# Reading a binding interface, mutation by mutation: a minibinder for RimM

The target, 16S rRNA processing protein RimM from Thermoanaerobacteraceae (possibly a single domain): MVRLVEKIVVTRPVVIKVKLTPRYREILLARLGHALELAERELKRVEAELGQLQGKSQAEALEHLRREKVAARDRLRQQYESVKNLPLGTELVQGRTESLVEVGVGDEASRLGPVEIVIEEGKIVAVREQGL

The starting design, a 71-residue helical minibinder: GLRFDSLDEALDYAIDLLIESISDPESLSDEEFRALRIFARFLTRYSAADDDDDRDEAEDAFEEAWRAFFN

Structure prediction before any mutation:
Amino acid sequence: MVRLVEKIVVTRPVVIKVKLTPRYREILLARLGHALELAERELKRVEAELGQLQGKSQAEALEHLRREKVAARDRLRQQYESVKNLPLGTELVQGRTESLVEVGVGDEASRLGPVEIVIEEGKIVAVREQGL
Amino acid sequence: GLRFDSLDEALDYAIDLLIESISDPESLSDEEFRALRIFARFLTRYSAADDDDDRDEAEDAFEEAWRAFFN
């Protein structure tokens, strides 16, 4: 049995975004820079230890460890450059949620589309509806 | 889920997620996005901190929220 309903309440997607500010980037780069510095020192330590060994079984385990440290260092280096090169004001998706919206016959379909909330330094600075 | 032994591991993981969300947000789960939300709150509080005690409090709050949510 089909009923005519004038309006119903449904959910609509909400995307939360955070703006990349100079403070935000500075904190990220400081953290990544410190992690990179530690990874570089650990790699140097492992390489120096490998230079002292002469074909023993510890050399195999240490060579495996060296490869892990190289990979970790390289990943951190790539992350650091990635963050350094992001344009300020880049909007970073930080989450998804839903809001309630009342819809009925005759309403624009865009009422079902997502809403973007943009946060800058802890404050909402934009609320945007996306079209179809 | 997302479980870590130290604050440093949790923060590093959160930074990894942030970078992934830039290049491929569709690859992240709802749980991973909630982790990013916790991290965003941390960064806001940490950046507003006036001294080392306030920064330490921001780190403690992040660790508490992280453990409560992802344990």
């Amino acid at each position: 049995m089909v009923r005519l309903v004038e309006k119903i309440v449904v959910t609509r997607p909400v995307v939360i975004k955070v703006k990349l500010t100079p403070r935000y980037r500075e904190i990220l780069l400081a953290r990544l820079g410190h992690a990179l510095e530690l990874a570089e020192r650990e790699l140097k330590r492992v390489e120096a230890e490998l230079g002292q060994l002469q074909g023993k079984s510890q050399a195999e385990a240490l060579e495996h460890l060296r490869r892990e440290k190289v990979a970790a260092r390289d990943r951190l280096r790539q992350q650091y450059e990635s963050v350094k090169n992001l344009p300020l004001g880049t909007e970073l998706v930080q989450g998804r949620t839903e809001s309630l919206v009342e819809v009925g016959v005759g309403d624009e379909a865009s009422r079902l589309g997502p809403v973007e909330i943009v946060i800058e330094e802890g404050k909402i600075v934009a609320v945007r509806e996306q079209g179809l | 889920g997302l479980r870590f032994d130290s604050l440093d591991e949790a923060l590093d993981y959160a930074i990894d997620l942030l970078i992934e969300s830039i290049s491929d947000p569709e690859s992240l789960s709802d749980e991973e996005f909630r982790a990013l939300r916790i991290f965003a709150r941390f960064l806001t509080r940490y950046s507003a901190a006036d001294d080392d005690d306030d920064r330490d409090e921001a780190e403690d709050a992040f660790e508490e929220a992280w453990r409560a949510f992802f344990n």

The site had two parts. Target helices presented hydrophobic L28, L32 and V83 alongside polar R31 and Q79, while a neighbouring strand ran from L92 to R96. The binder's first helix lay mainly against the helices, and its second reached the strand.

All structures and binding effects here, however plausible, were computed rather than measured. Each design was built from, and compared with, the best so far, called the working design. Mutations are always in the binder, and target residues are labelled as such.

## 1. L7→Q + D16→L

L7 only grazed target R31, while D16 made a salt bridge to target R75 and a hydrogen bond to target Q79. This design was predicted to bind more weakly and was dropped. No reliable pose emerged, but leucine can make neither of the aspartate's bonds, a possible cost.

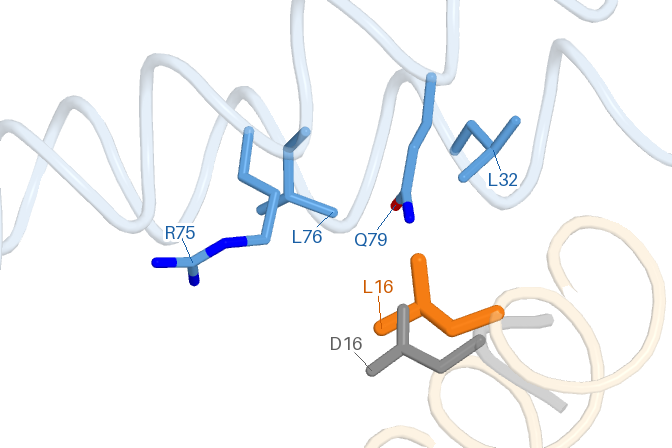
D16→L near target R75 and Q79, with the old side chain gray, the new one orange and target residues blue. Only one of the repeated predictions is pictured each time, with dashes for its possible hydrogen bonds; a bond that most other predictions lack is treated as absent in the text.

## 2. L11→A + I15→S

L11 rested on target R31, and I15 on target L28, R31 and L32. Predicted affinity fell sharply, so the starting design stayed. The pose was uncertain, though shrinking two side chains a helical turn apart probably stripped away much hydrophobic packing.

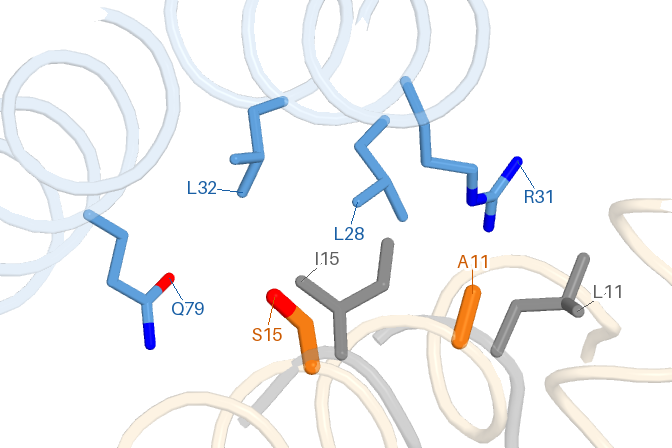
L11→A + I15→S, overlaid on the earlier pose, with target L28, R31 and L32.

## 3. L11→S + D16→L

L11 lay against target R31, and D16 bonded to target R75 and Q79. The design scored far below the working design and was discarded, with no dependable pose. Since design 1 shared D16→L and suffered less, serine at 11 may have been too short to reach the arginine.

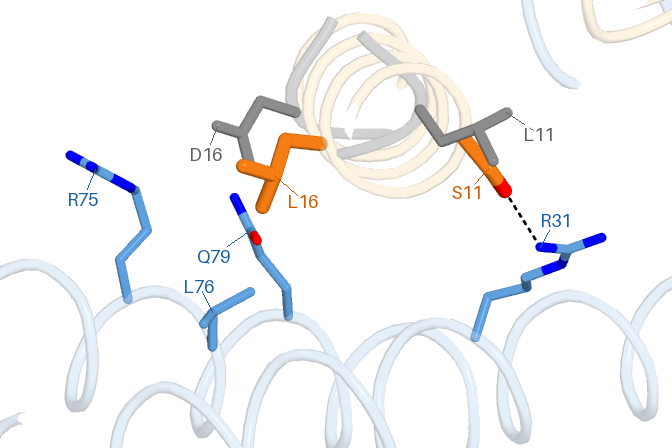
L11→S + D16→L beside target R31, R75 and Q79.

## 4. S29→R + L36→N + A40→V

S29 had no lasting target contact, while L36 and A40 both leaned on target Q94. Predicted affinity was essentially unchanged, and the mutations were not kept. R29 stayed free, N36 added a hydrogen bond to the backbone of target V93, and V40 reached target V18. Binder T44 lost touch with target G122, so gains and losses may have cancelled.

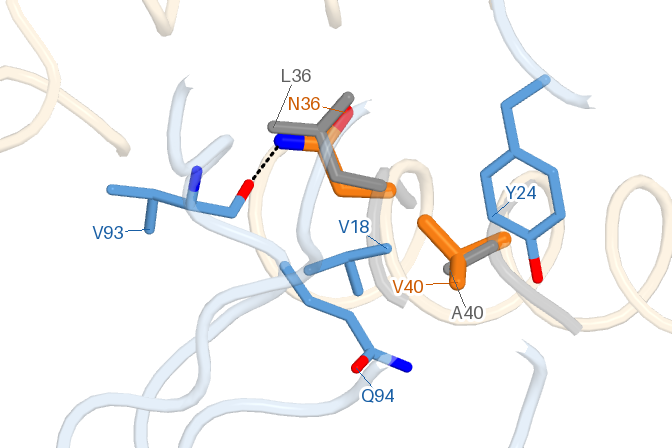
L36→N + A40→V with target V18, V93 and Q94.

## 5. L18→A + D30→N

L18 nestled against target L28 and L92, and D30 just brushed target R96. The pair was predicted to bind much more weakly and was rejected. The pose was unresolved, but alanine may have left a gap, and asparagine removed a negative charge near the arginine.

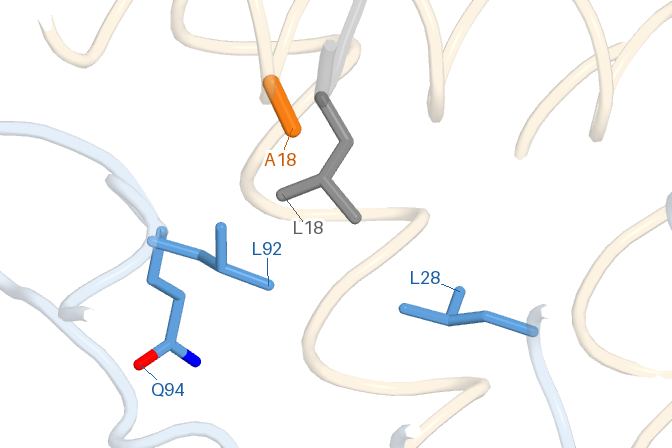
L18→A near target L28, L92 and Q94.

## 6. R37→F + T44→Y

R37 shared a backbone-to-backbone hydrogen bond with target Q94, and T44 touched target G122. Predicted affinity was far lower, and neither mutation was retained. No clear pose formed; two aromatic rings may have been hard to accommodate.

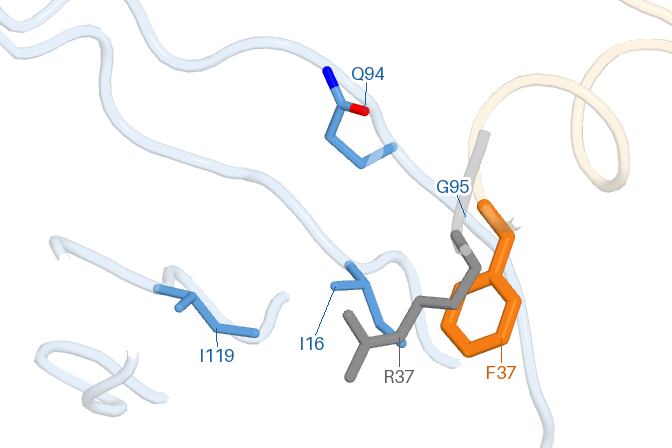
R37→F near target I16, Q94 and G95.

## 7. D16→L + R37→K

D16 held target R75 and Q79, while R37's backbone bonded to target Q94. This design scored below the working design and was set aside, its pose uncertain. Lysine preserves both charge and backbone, so D16→L was again a suspect, although it was never tested alone.

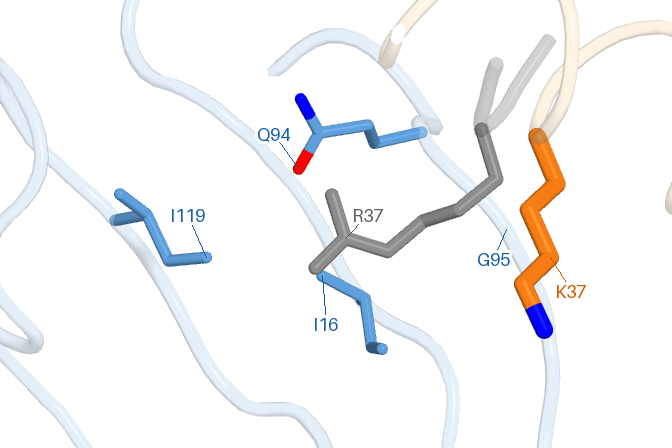
R37→K near target I16, Q94 and G95.

## 8. D12→T + I19→L

D12 formed a salt bridge with target R31, and I19 sat against target Q79 and V83. The result was predicted to bind more tightly and became the working design. T12 contacted target L32 and L76 and made a backbone hydrogen bond to target Q79, while L19 extended to target S82. Better packing apparently outweighed losing that salt bridge and binder D16's bond to target Q79.

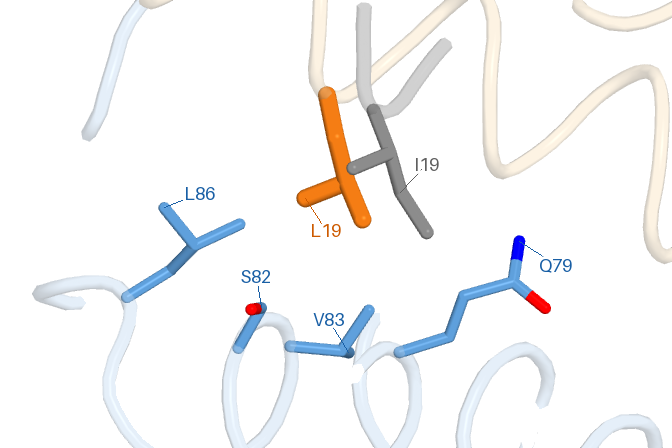
I19→L among target Q79, S82, V83 and L86.

## 9. L18→Q + F33→W

L18 now touched target L92, and F33 covered target V93, G95 and R96. Predicted affinity rose, and both mutations were carried forward. Q18 kept its contact and added hydrogen bonds to target Y24 and the backbone of target V93, while W33 covered the same residues as before. A long side chain with a polar tip likely suited 18, though the larger ring may also have helped.

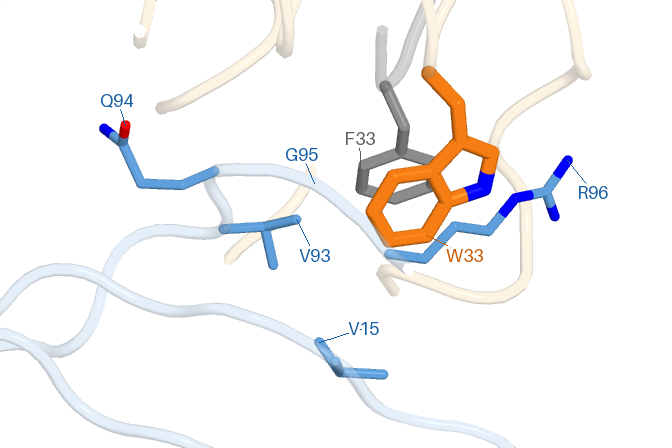
F33→W over target V93, G95 and R96.

## 10. Q18→N + Y46→R + E59→L

Q18 bridged target Y24 and V93, Y46 lay on target I27, and E59 paired with target R31. The trio scored far below the working design and was abandoned. Without a trustworthy pose, the cause stayed open: asparagine has less reach, arginine lacks the ring, and leucine cannot form a salt bridge.

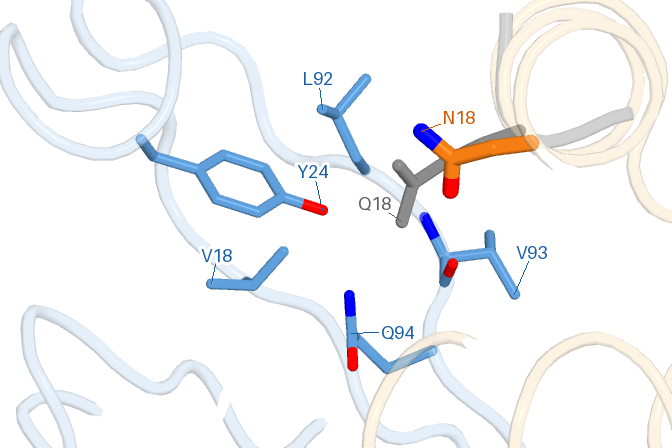
Q18→N, overlaid on the earlier pose, with target Y24, L92 and V93.

## 11. T12→V + D16→I + P25→F

T12 contacted target L32, L76 and Q79, D16 paired with target R75, and P25 skimmed target V93. Predicted affinity dropped steeply, leaving the working design in place. No pose was convincing. Losing D16's charge may have hurt, as may replacing a loop-stiffening proline.

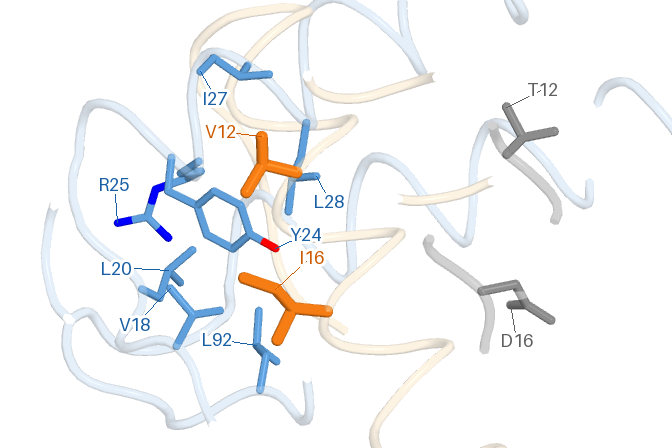
T12→V + D16→I, overlaid on the earlier pose, with target Y24, L28 and L92.

## 12. I15→L + D30→E

I15 fitted against target L28 and L32, and D30 now made a salt bridge to target R96. These conservative mutations were predicted to bind more weakly and were not adopted. E30 kept the bridge, but L15 traded target L28 for target Q79, and binder T12 and L19 each lost packing. Isoleucine's branching may have fitted the patch better.

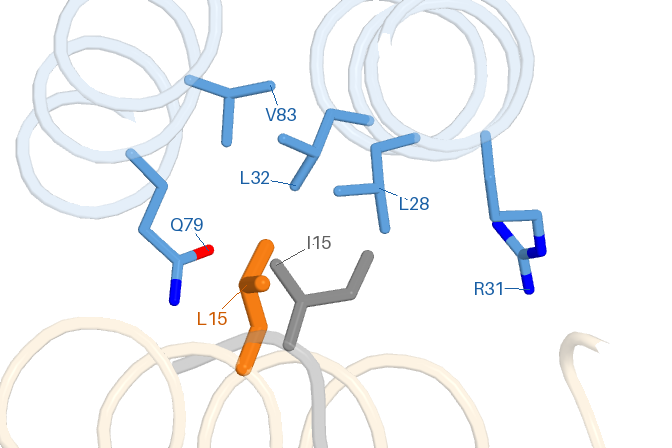
I15→L among target L28, L32 and Q79.

## 13. L11→Q + S47→A

L11 lay along target R31, while S47 made only glancing contact with target R23 and I27. This design scored above the working design and replaced it. Q11 hydrogen-bonded to target R31, and A47's backbone to target R23. Binder F42 also met target R31, as binder D8 gave up its salt bridge there. Unlike alanine or serine, glutamine perhaps offered enough reach at 11, along with a polar tip.

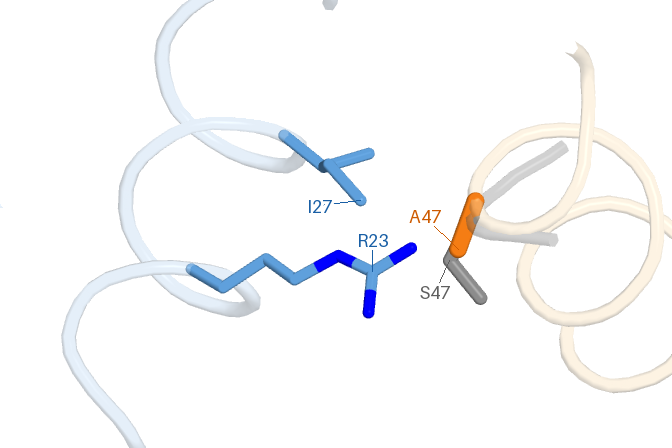
S47→A beside target R23 and I27.

## 14. L7→E + Q18→W + E26→R

L7 and E26 scarcely met target R31 and P114, respectively, whereas Q18 touched target L92 and bonded to target Y24 and V93. The design was predicted to bind far more weakly and was discarded. E7 and R26 found no steady partner. W18 reached target L28 but lost the bond to target Y24, and binder D8 and T12 shed contacts, suggesting that the bulky ring displaced the first helix.

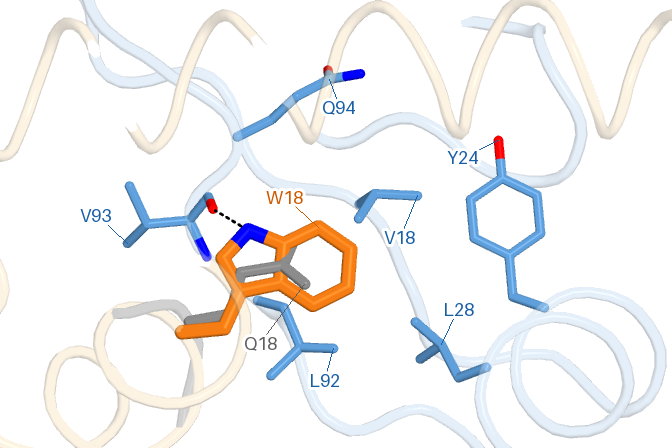
Q18→W with target Y24, L28, L92 and V93.

## 15. A40→G + F62→Y + F69→A

A40 rested on target Q94, while F62 and F69, in the third helix, had no persistent target contact. Predicted affinity was higher, making this the working design. G40 hardly touched the target, Y62 and A69 stayed clear of it, and binder Q11 gained packing against target R31. These contacts did not readily explain the gain.

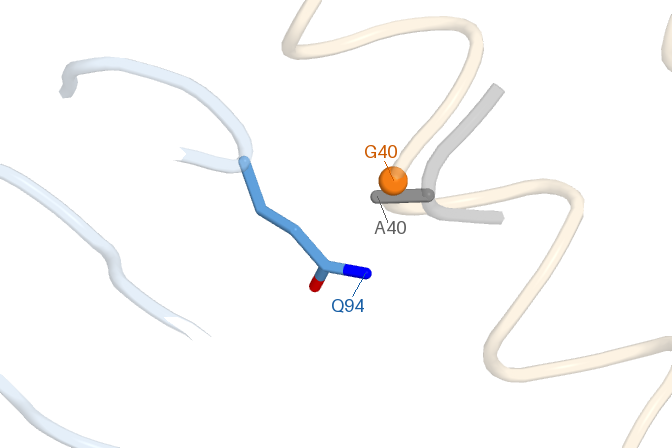
A40→G beside target Q94.

## 16. L28→W + D30→A

Binder L28 lightly touched target V93, and D30 paired with target R96. The design scored far below the working design and was dropped. W28 settled against target V93, but A30 made no steady contact. The lost salt bridge was a plausible cause, although tryptophan might also have strained the loop.

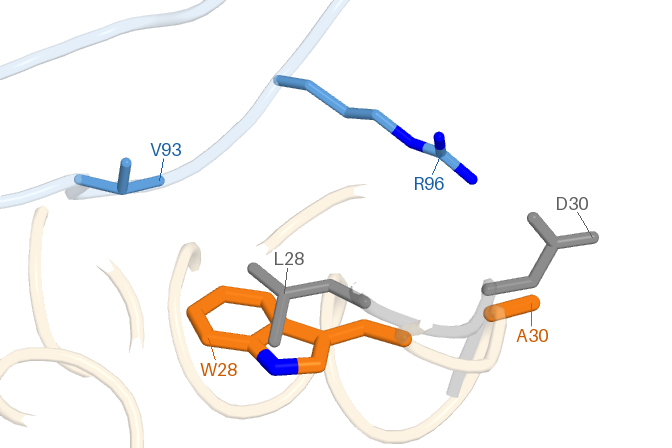
L28→W + D30→A near target V93 and R96.

## 17. D5→E + A58→V

Neither D5 nor A58 engaged the target consistently. Predicted affinity was lower, and the working design stood. The new residues also stayed off the target, but binder Y46 lost a hydrogen bond to target R31, hinting at an indirect effect through the binder's fold.

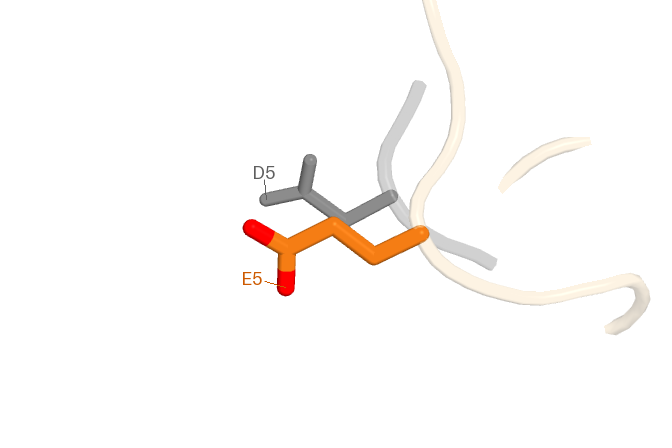
D5→E, with no target residue close enough to draw.

## 18. D8→P + E59→Q

D8 lay against target A35, and E59 formed a salt bridge with target R31. This pair was predicted to bind more weakly and was not kept. P8 added contact with target L38, but Q59 made only a hydrogen bond to target R31, and binder Q11 and F42 no longer pressed against that arginine. Losing the charge may have loosened the cluster.

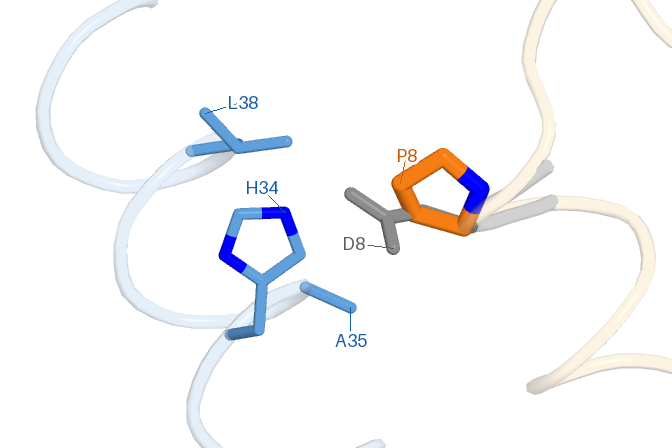
D8→P near target H34, A35 and L38.

## 19. W33→T + L36→T

W33 spanned target V15, V93, G95 and R96, and L36 touched target V93. The design scored below the working design and was rejected. T33 hydrogen-bonded to target R96 and T36 to the backbone of target G95, but both lost target V93, and T33 also lost target V15. The new bonds apparently could not replace broad hydrophobic coverage.

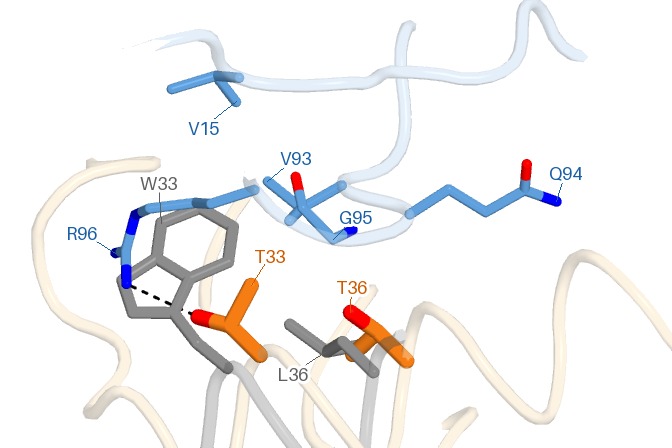
W33→T + L36→T with target V15, V93, G95 and R96.

## What this target wants

Design 15 was the best overall, predicted to bind far more tightly than the start, with a confidently modelled interface. It carried L11→Q + D12→T + L18→Q + I19→L + F33→W + A40→G + S47→A + F62→Y + F69→A.

Its sequence: GLRFDSLDEAQTYAIDLQLESISDPESLSDEEWRALRIFGRFLTRYAAADDDDDRDEAEDAYEEAWRAAFN

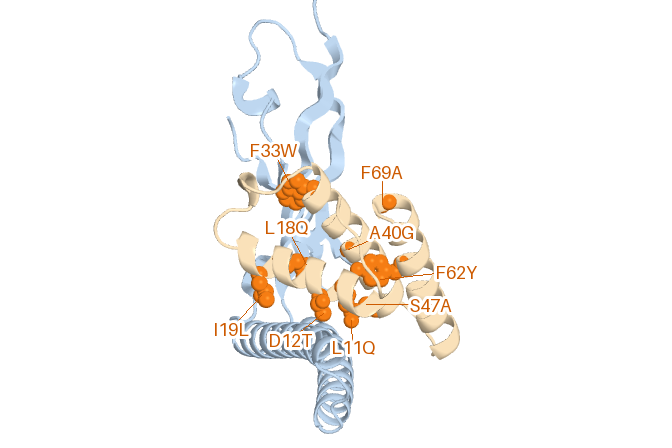
The final complex, with the target pale blue, the binder pale orange and mutated side chains as orange spheres.

Because mutations came in groups, individual preferences remain inferences. On the binder's first helix, the predictions favor compact T12 and hydrophobic I15, L19 and I22, covering target L28, L32, V83 and L92. They favor glutamine at 11 and 18, long enough to pack and able to hydrogen-bond to target R31 and the backbone of target V93, respectively.

Along the target's strand, the predictions favor a large aromatic at binder position 33, supported by L36 and R37, with D30 opposite target R96. Around target R31, they favor acidic E59, with aromatic F42 and Y46 alongside.

They disfavor short side chains at 11, 15, 18 and 33, tryptophan at 18, hydrophobic replacements for D16, and removing the charge at 30 or 59. Extra hydrogen bonds tended to accompany higher predicted affinity when the surrounding packing survived.